# Substitutions in a minibinder against Ap4A hydrolase

The target was diadenosine tetraphosphate (Ap4A) hydrolase from Actinomycetes.

Target sequence: MTVTEREKRGVMRQSVEANRDQGRPRAQADCLFCNLDDSSLNDIMTYSENFVVRRDNFPSSRGHVEVVPRRHVESFFDLTAAEVAEAFELMQEARKKIDDAFGPAAYTIGVNDGTAAGRTIDHLHIHLIPRYEGDVEDPRGGIRQILPGVHHPDDWAPRS

Starting binder sequence: MSEWEKRLDALLAEEGFTERNRAIFRGQAAYILENYGVEELRRMVELTKNPKLRRAMERFLAS

A model of the two together, with the target as the first chain:
Amino acid sequence: MTVTEREKRGVMRQSVEANRDQGRPRAQADCLFCNLDDSSLNDIMTYSENFVVRRDNFPSSRGHVEVVPRRHVESFFDLTAAEVAEAFELMQEARKKIDDAFGPAAYTIGVNDGTAAGRTIDHLHIHLIPRYEGDVEDPRGGIRQILPGVHHPDDWAPRS
Amino acid sequence: MSEWEKRLDALLAEEGFTERNRAIFRGQAAYILENYGVEELRRMVELTKNPKLRRAMERFLAS
């Protein structure tokens, strides 16, 4: 048993703060994604052993979902390699369902990994955002457009 | 809470959401309003598949 596993099983059932410090599951009452079984908060599209695909409550586009680990981790980089593979396979299943329902032209996929990147819920969620022709005036550069003045669409693709 | 937050909270409570869930939805709405504006929030509400949330938000935006 590793130190992390011992901390997860820890014997400190004395306080919530001590639980979190010992690597216990950090299910938090106010964490949207720790309460995936709460159907009033989470509309589940599909799931796997360690992940859930939920429909966004305030979608950026038709079919916008997030792939969310069942365990509370904050960073994409805290996933194991096996978890990354599982999440990708589940994302492929979600994409097929979204393709069948809405026929998007493309996808924007990403993680706001850290508050400086815009994360507002400290439980990892991988966005899968369907894109449709004309949903923005000029989509070139994609994710680069979240930072002002740092994209060069003319250098990457012709404007014809 | 601000006046609009109190109003949204009351509408969410009417749909049966718990205090915890209302706080989450108010926070999401506040973030969207502050960073993208009311028209973007309206567009997102039109796309939501959560019927209780949609009803509460539509009533909030109508007032």
């Amino acid at each position: 048993m590793t130190v992390t596993e011992r901390e997860k099983r820890g014997v400190m059932r004395q306080s919530v703060e001590a639980n979190r410090d010992q690597g216990r599951p950090r299910a938090q009452a106010d964490c949207l994604f720790c309460n995936l079984d709460d159907s009033s908060l989470n509309d589940i599209m599909t799931y796997s052993e360690n992940f859930v695909v939920r429909r966004d409550n305030f979608p950026s586009s038709r079919g916008h979902v997030e792939v969310v680990p069942r365990r509370h981790v904050e960073s994409f980089f805290d996933l194991t390699a096996a978890e990354v593979a599982e999440a990708f396979e589940l994302m492929q299943e979600a994409r097929k369902k979204i393709d069948d329902a809405f026929g998007p032209a493309a996808y924007t996929i990403g993680v706001n990994d850290g508050t400086a990147a815009g994360r507002t819920i400290d439980h990892l969620h991988i966005h899968l955002i369907p894109r449709y022709e004309g949903d923005v005036e000029d989509p070139r550069g994609g994710i680069r457009q979240i930072l002002p003045g740092v994209h060069h669409p003319d250098d990457w693709a012709p404007r014809s | 809470m601000s006046e609009w937050e109190k109003r949204l909270d009351a509408l969410l409570a009417e749909e049966g959401f718990t205090e915890r869930n209302r706080a989450i939805f108010r926070g999401q709405a506040a973030y969207i309003l502050e960073n993208y504006g009311v028209e973007e929030l309206r567009r997102m509400v039109e796309l939501t598949k959560n019927p209780k949330l949609r009803r509460a938000m539509e009533r909030f935006l109508a007032s």

All structures and changes in binding were computed, not measured.

## I to V at position 24, Q to I at 28, M to L at 44, N to K at 50

In the starting parent, binder I24 contacted target L32 and L41, and Q28 and M44 lay against target F58, with M44 also reaching P59. Binder N50 hydrogen-bonded to the target S40 backbone. The variant's complex was predicted to be far looser than the parent's. No reliable pose emerged, leaving the cause unresolved.

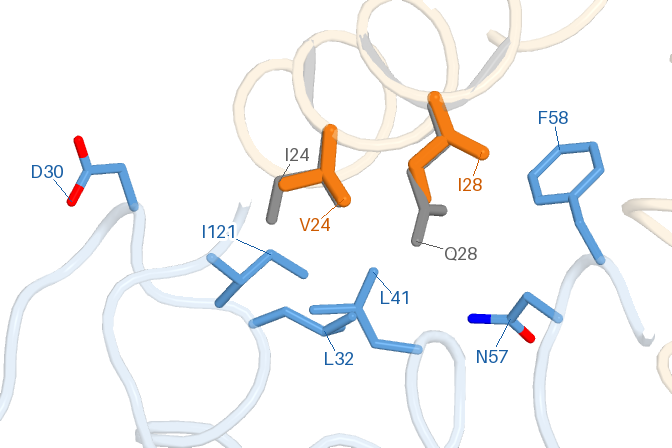
Substitutions at binder positions 24 and 28 near target L32, L41 and F58, with old side chains gray, new ones orange and target residues blue. Only one of the repeated predictions is pictured each time, with dashes for its possible hydrogen bonds; the description keeps to bonds found in a majority of the models.

## L to F at position 41, L to V at 53

Both leucines touched target F58, and L53 also met N57. Given these substitutions, the model expected diminished binding. Both replacements still reached F58, but the shorter valine missed N57, and binder F17 and N21 lost contact with target S40. Altered packing may have disturbed the wider interface.

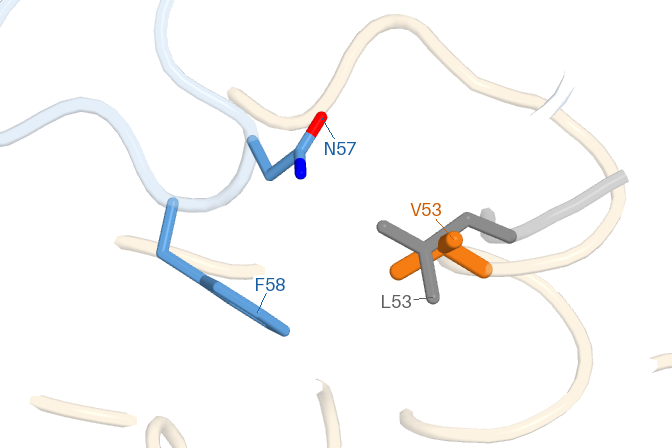
L to V at binder position 53, beside target N57 and F58.

## N to Q at position 21, M to Q at 44

Binder N21, in helix 2, hydrogen-bonded to target D38 and S40 and touched L41. Binder M44, in helix 3, rested on target F58 and P59. After these substitutions, the binder was predicted to hold on far more tightly, and it became the parent.

In a shifted pose, Q21 dropped the S40 bond but kept the D38 bond and packed against target D38 and L41, while Q44 retained methionine's contacts. Hydrogen bonds appeared from binder Q28 to target N57 and from binder R43 to the target S60 backbone. These may explain the gain, which could not be assigned to either substitution alone.

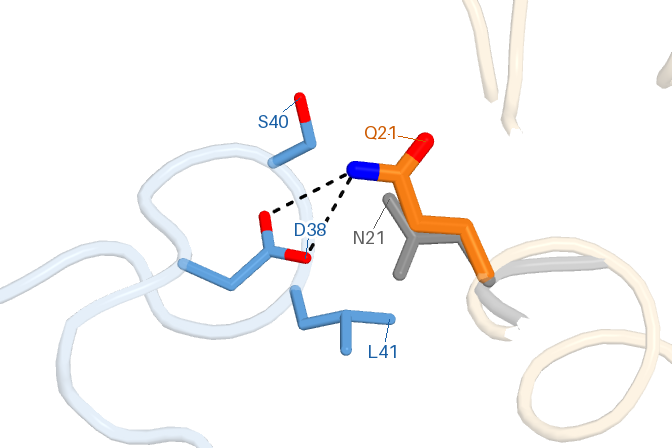
N to Q at binder position 21, overlaid near target D38, S40 and L41.

## F to Y at position 25, E to D at 34, L to F at 41, N to D at 50

Binder F25 contacted target L41 and N57, E34 touched target R6, L41 met target F58, and N50 bonded to the target S40 backbone. The modelled complex was much looser than the parent's. Placement was uncertain, although an aspartate at 50 could not donate a side-chain hydrogen bond as asparagine can.

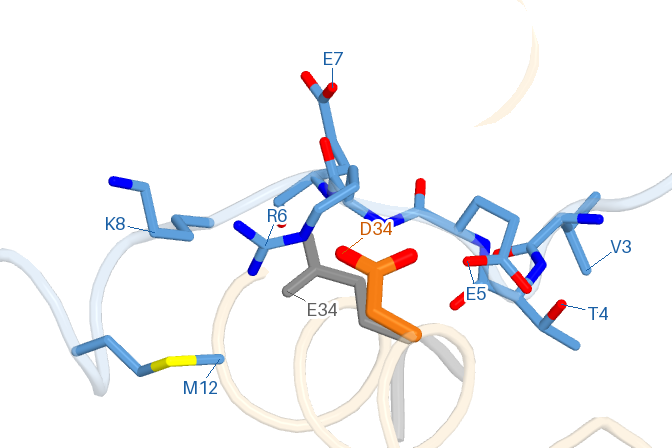
E to D at binder position 34, overlaid near target E5, R6 and E7.

## E to A at position 19, R to K at 20, Y to H at 31, T to I at 48

Binder E19 had no stable partner, R20 bonded to target N35, Y31 touched target T120, and loop residue T48 bonded to the target N57 backbone. With these substitutions, the model expected improved binding, and all were carried forward.

The pose shifted, with K20 keeping the N35 bond and H31 the T120 contact. I48 traded threonine's bond for packing on target F58, while binder V45 left F58 and L53 left target N57. Isoleucine plausibly suited the aromatic ring, but its contribution was not isolated.

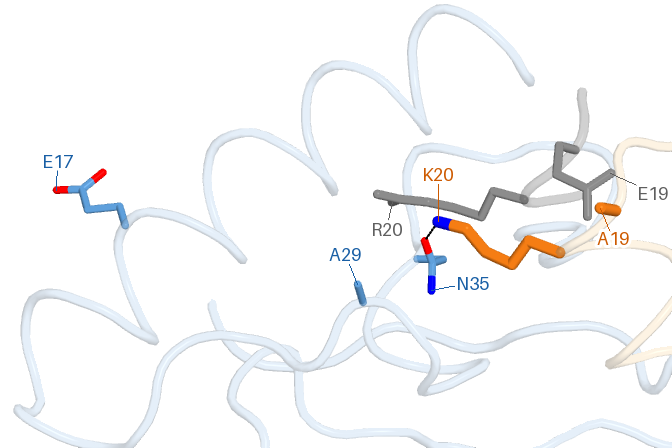
R to K at binder position 20 and E to A at 19, near target E17, A29 and N35.

## F to T at position 17, L to V at 47

Binder F17 grazed target S40, and L47 lay against target P59 and S61. The variant was predicted to grip far more loosely than the parent. It had no dependable pose; valine may have been too short to reach this target loop.

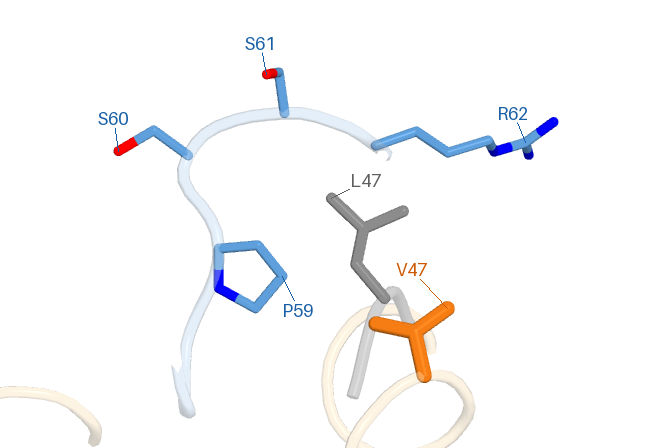
L to V at binder position 47, beside target P59 to R62.

## L to Y at positions 47 and 53

Binder L47 contacted target P59 and S61, and L53 touched target F58. The complex bearing both tyrosines was computed to be much looser. The model could not place the binder reliably, perhaps because the rings crowded sites that fitted leucine.

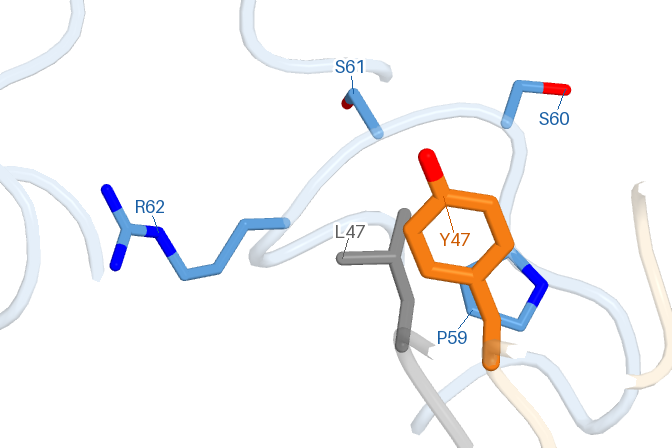
L to Y at binder position 47, beside target P59 to R62.

## I to V at position 24, L to V at 47

Binder I24 covered target L32 and L41, while L47 met target P59 and S61. Given the two valines, expected binding was greatly diminished. No trustworthy pose resulted; shortening both side chains probably weakened two separate patches of packing.

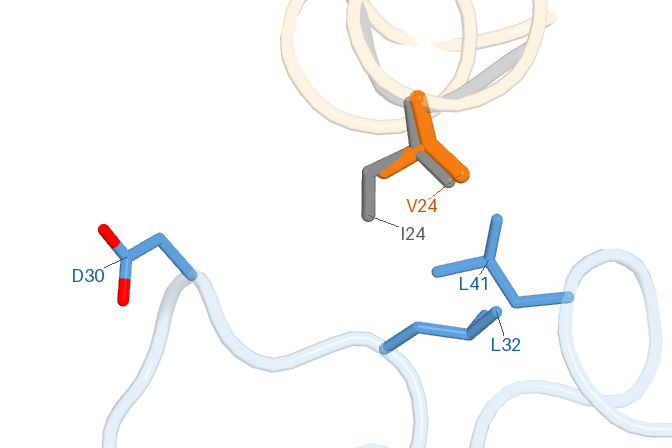
I to V at binder position 24, overlaid near target D30, L32 and L41.

## Q to H at position 21, N to S at 50

Binder Q21 bonded to target D38 and touched L41, while N50 only brushed target S40. The variant was predicted to hold on much more loosely than the parent.

In a shifted pose, H21 bonded to the target D30 backbone instead, and S50 to the target S40 backbone. Binder K20 lost target N35, and I24 left target L32 and L41 for I121. The new contacts apparently did not compensate for those lost.

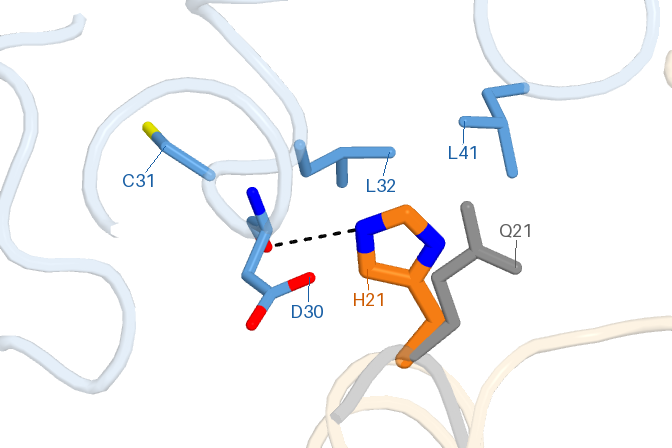
Q to H at binder position 21, overlaid near target D30, L32 and L41.

## R to A at position 43, N to H at 50

Binder R43 hydrogen-bonded to the target S60 backbone, and N50 grazed target S40. The predicted complex was far looser than the parent's. H50 rested on S40, but A43 had no lasting contact, suggesting that arginine's bond mattered.

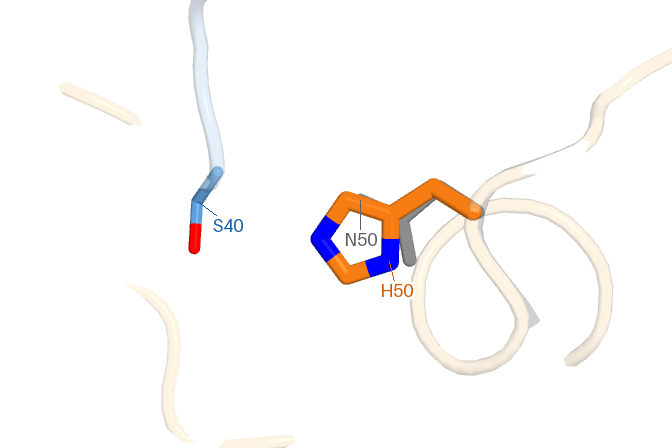
N to H at binder position 50, beside target S40.

## F to I at position 25, Q to E at 28, R to N at 43, L to I at 47

Binder F25 touched target L41 and N57, and Q28 bonded to target N57 and lay on F58. Binder R43 and L47 engaged target P59 to S61. With these substitutions, the model expected sharply diminished binding. Without a reliable pose, the loss could not be traced.

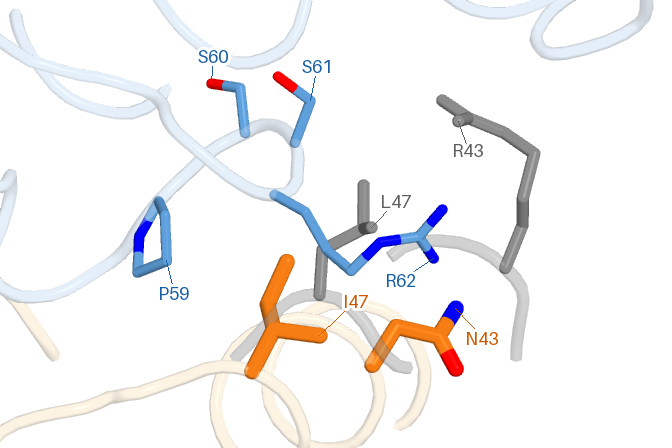
L to I at binder position 47 and R to N at 43, beside target P59 to R62.

## F to K at position 17, Q to F at 28, Q to M at 44, L to E at 47

Binder F17 brushed target S40, Q28 bonded to target N57, and Q44 and L47 together spanned target F58 to S61. The variant's predicted hold was far looser than the parent's. Its placement was unresolved, though phenylalanine could not have supplied glutamine's hydrogen bond.

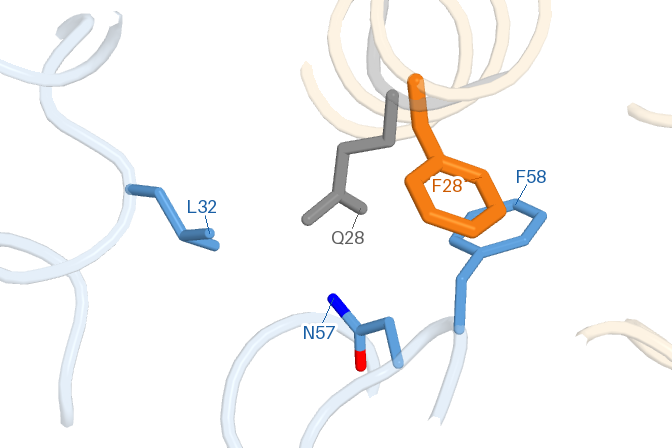
Q to F at binder position 28, overlaid near target L32, N57 and F58.

## Q to E at position 28, R to P at 43, Q to E at 44, I to M at 48

Binder Q28, Q44 and I48 surrounded target F58, while Q28 and R43 bonded to target N57 and S60, respectively. The modelled complex was much looser. The F58 contacts and N57 bond survived, but E28 sat near the like-charged target D56, and P43 lost the S60 bond. Charge repulsion and proline's strain on helix 3 were both plausible causes.

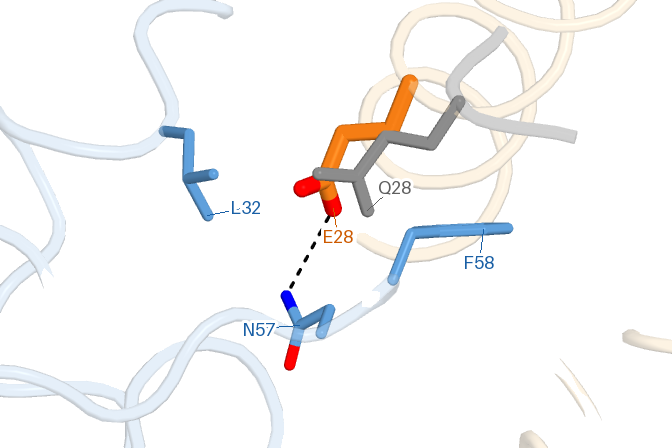
Q to E at binder position 28, beside target L32, N57 and F58.

## R to K at position 43, L to Q at 47

Binder R43 bonded to the target S60 backbone, and L47 touched target P59 and S61. Given these substitutions, the model expected diminished binding. K43 found no stable partner and Q47 kept only P59, suggesting that positive charge alone could not replace arginine's reach and bonding geometry.

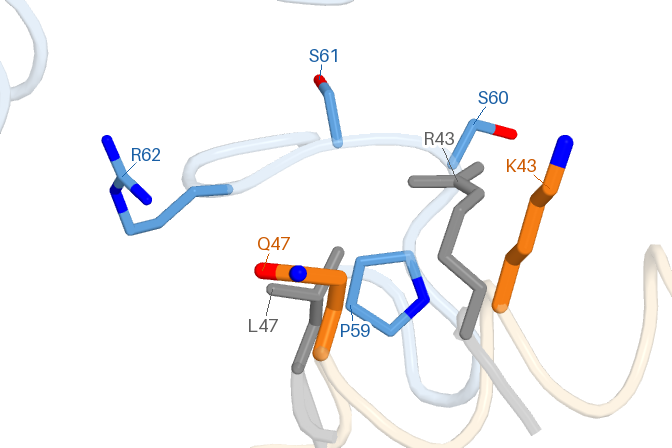
L to Q at binder position 47 and R to K at 43, beside target P59 to R62.

## Q to R at position 21, G to R at 27, Y to H at 36, M to L at 57

Binder Q21 bonded to target D38, M57 touched target F58, and G27 and Y36 had no stable partners. The variant was predicted to hold on far more loosely. Yet R21 and R27 formed salt bridges with target D38 and D30, respectively, and L57 still met F58. The contacts did not explain the loss.

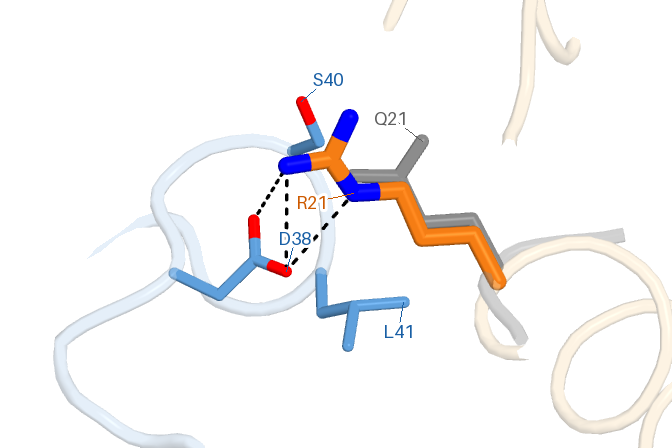
Q to R at binder position 21, beside target D38, S40 and L41.

## L to F at position 11, Y to M at 36, K to V at 49, R to K at 54

Binder K49 grazed target D43, and the other three made no consistent target contact. The complex was predicted to be tighter than the parent's, and the substitutions were kept. None added a contact, although binder L53 regained target N57 and Q44 lost target S60. Any benefit was probably indirect.

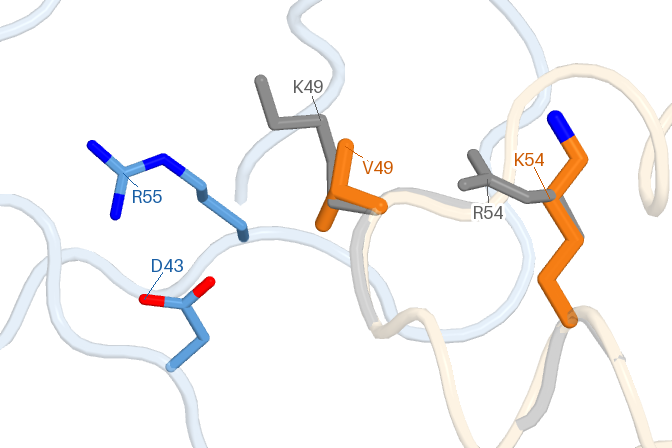
K to V at binder position 49 and R to K at 54, overlaid near target D43 and R55.

## The final design and the target's preferences

This last variant was the best overall, with a confidently modelled interface and far stronger predicted binding than the starting design.

Final binder sequence: MSEWEKRLDAFLAEEGFTAKQRAIFRGQAAHILENMGVEELRRQVELIVNPKLKRAMERFLAS

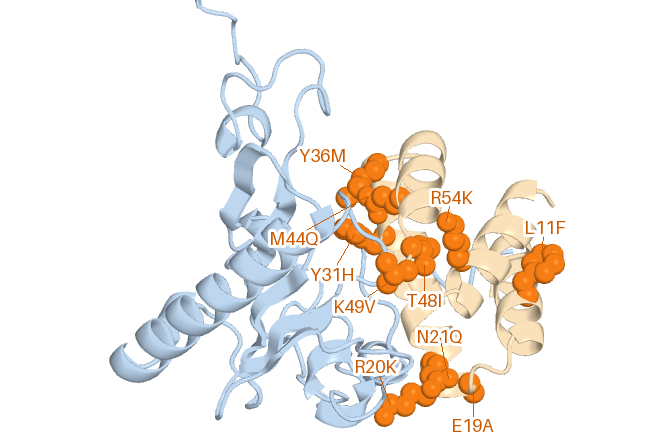
The final complex, with the target pale blue, the binder pale orange and side chains differing from the start as orange spheres.

The predictions favored enclosing target F58 with mostly nonpolar side chains (binder A29, I32, L41, I48, L53 and M57), alongside Q28 and Q44. Binder I24 and F25 covered the patch around target L32 and L41, H31 met target T120, and L47 fitted target P59 and S61. Hydrogen-bonding side chains completed the interface: binder K20 to target N35, Q21 to D38, Q28 to N57, R43 to the S60 backbone and N50 to the S40 backbone.

Because substitutions always came in groups, individual preferences remained inferences. The predictions argued against shortening binder I24, replacing R43 or L47, placing aromatic rings at 41 or 53, or putting an acid at 28 near target D56. They favored neutral glutamine at 21 over histidine or arginine, even where arginine formed a salt bridge.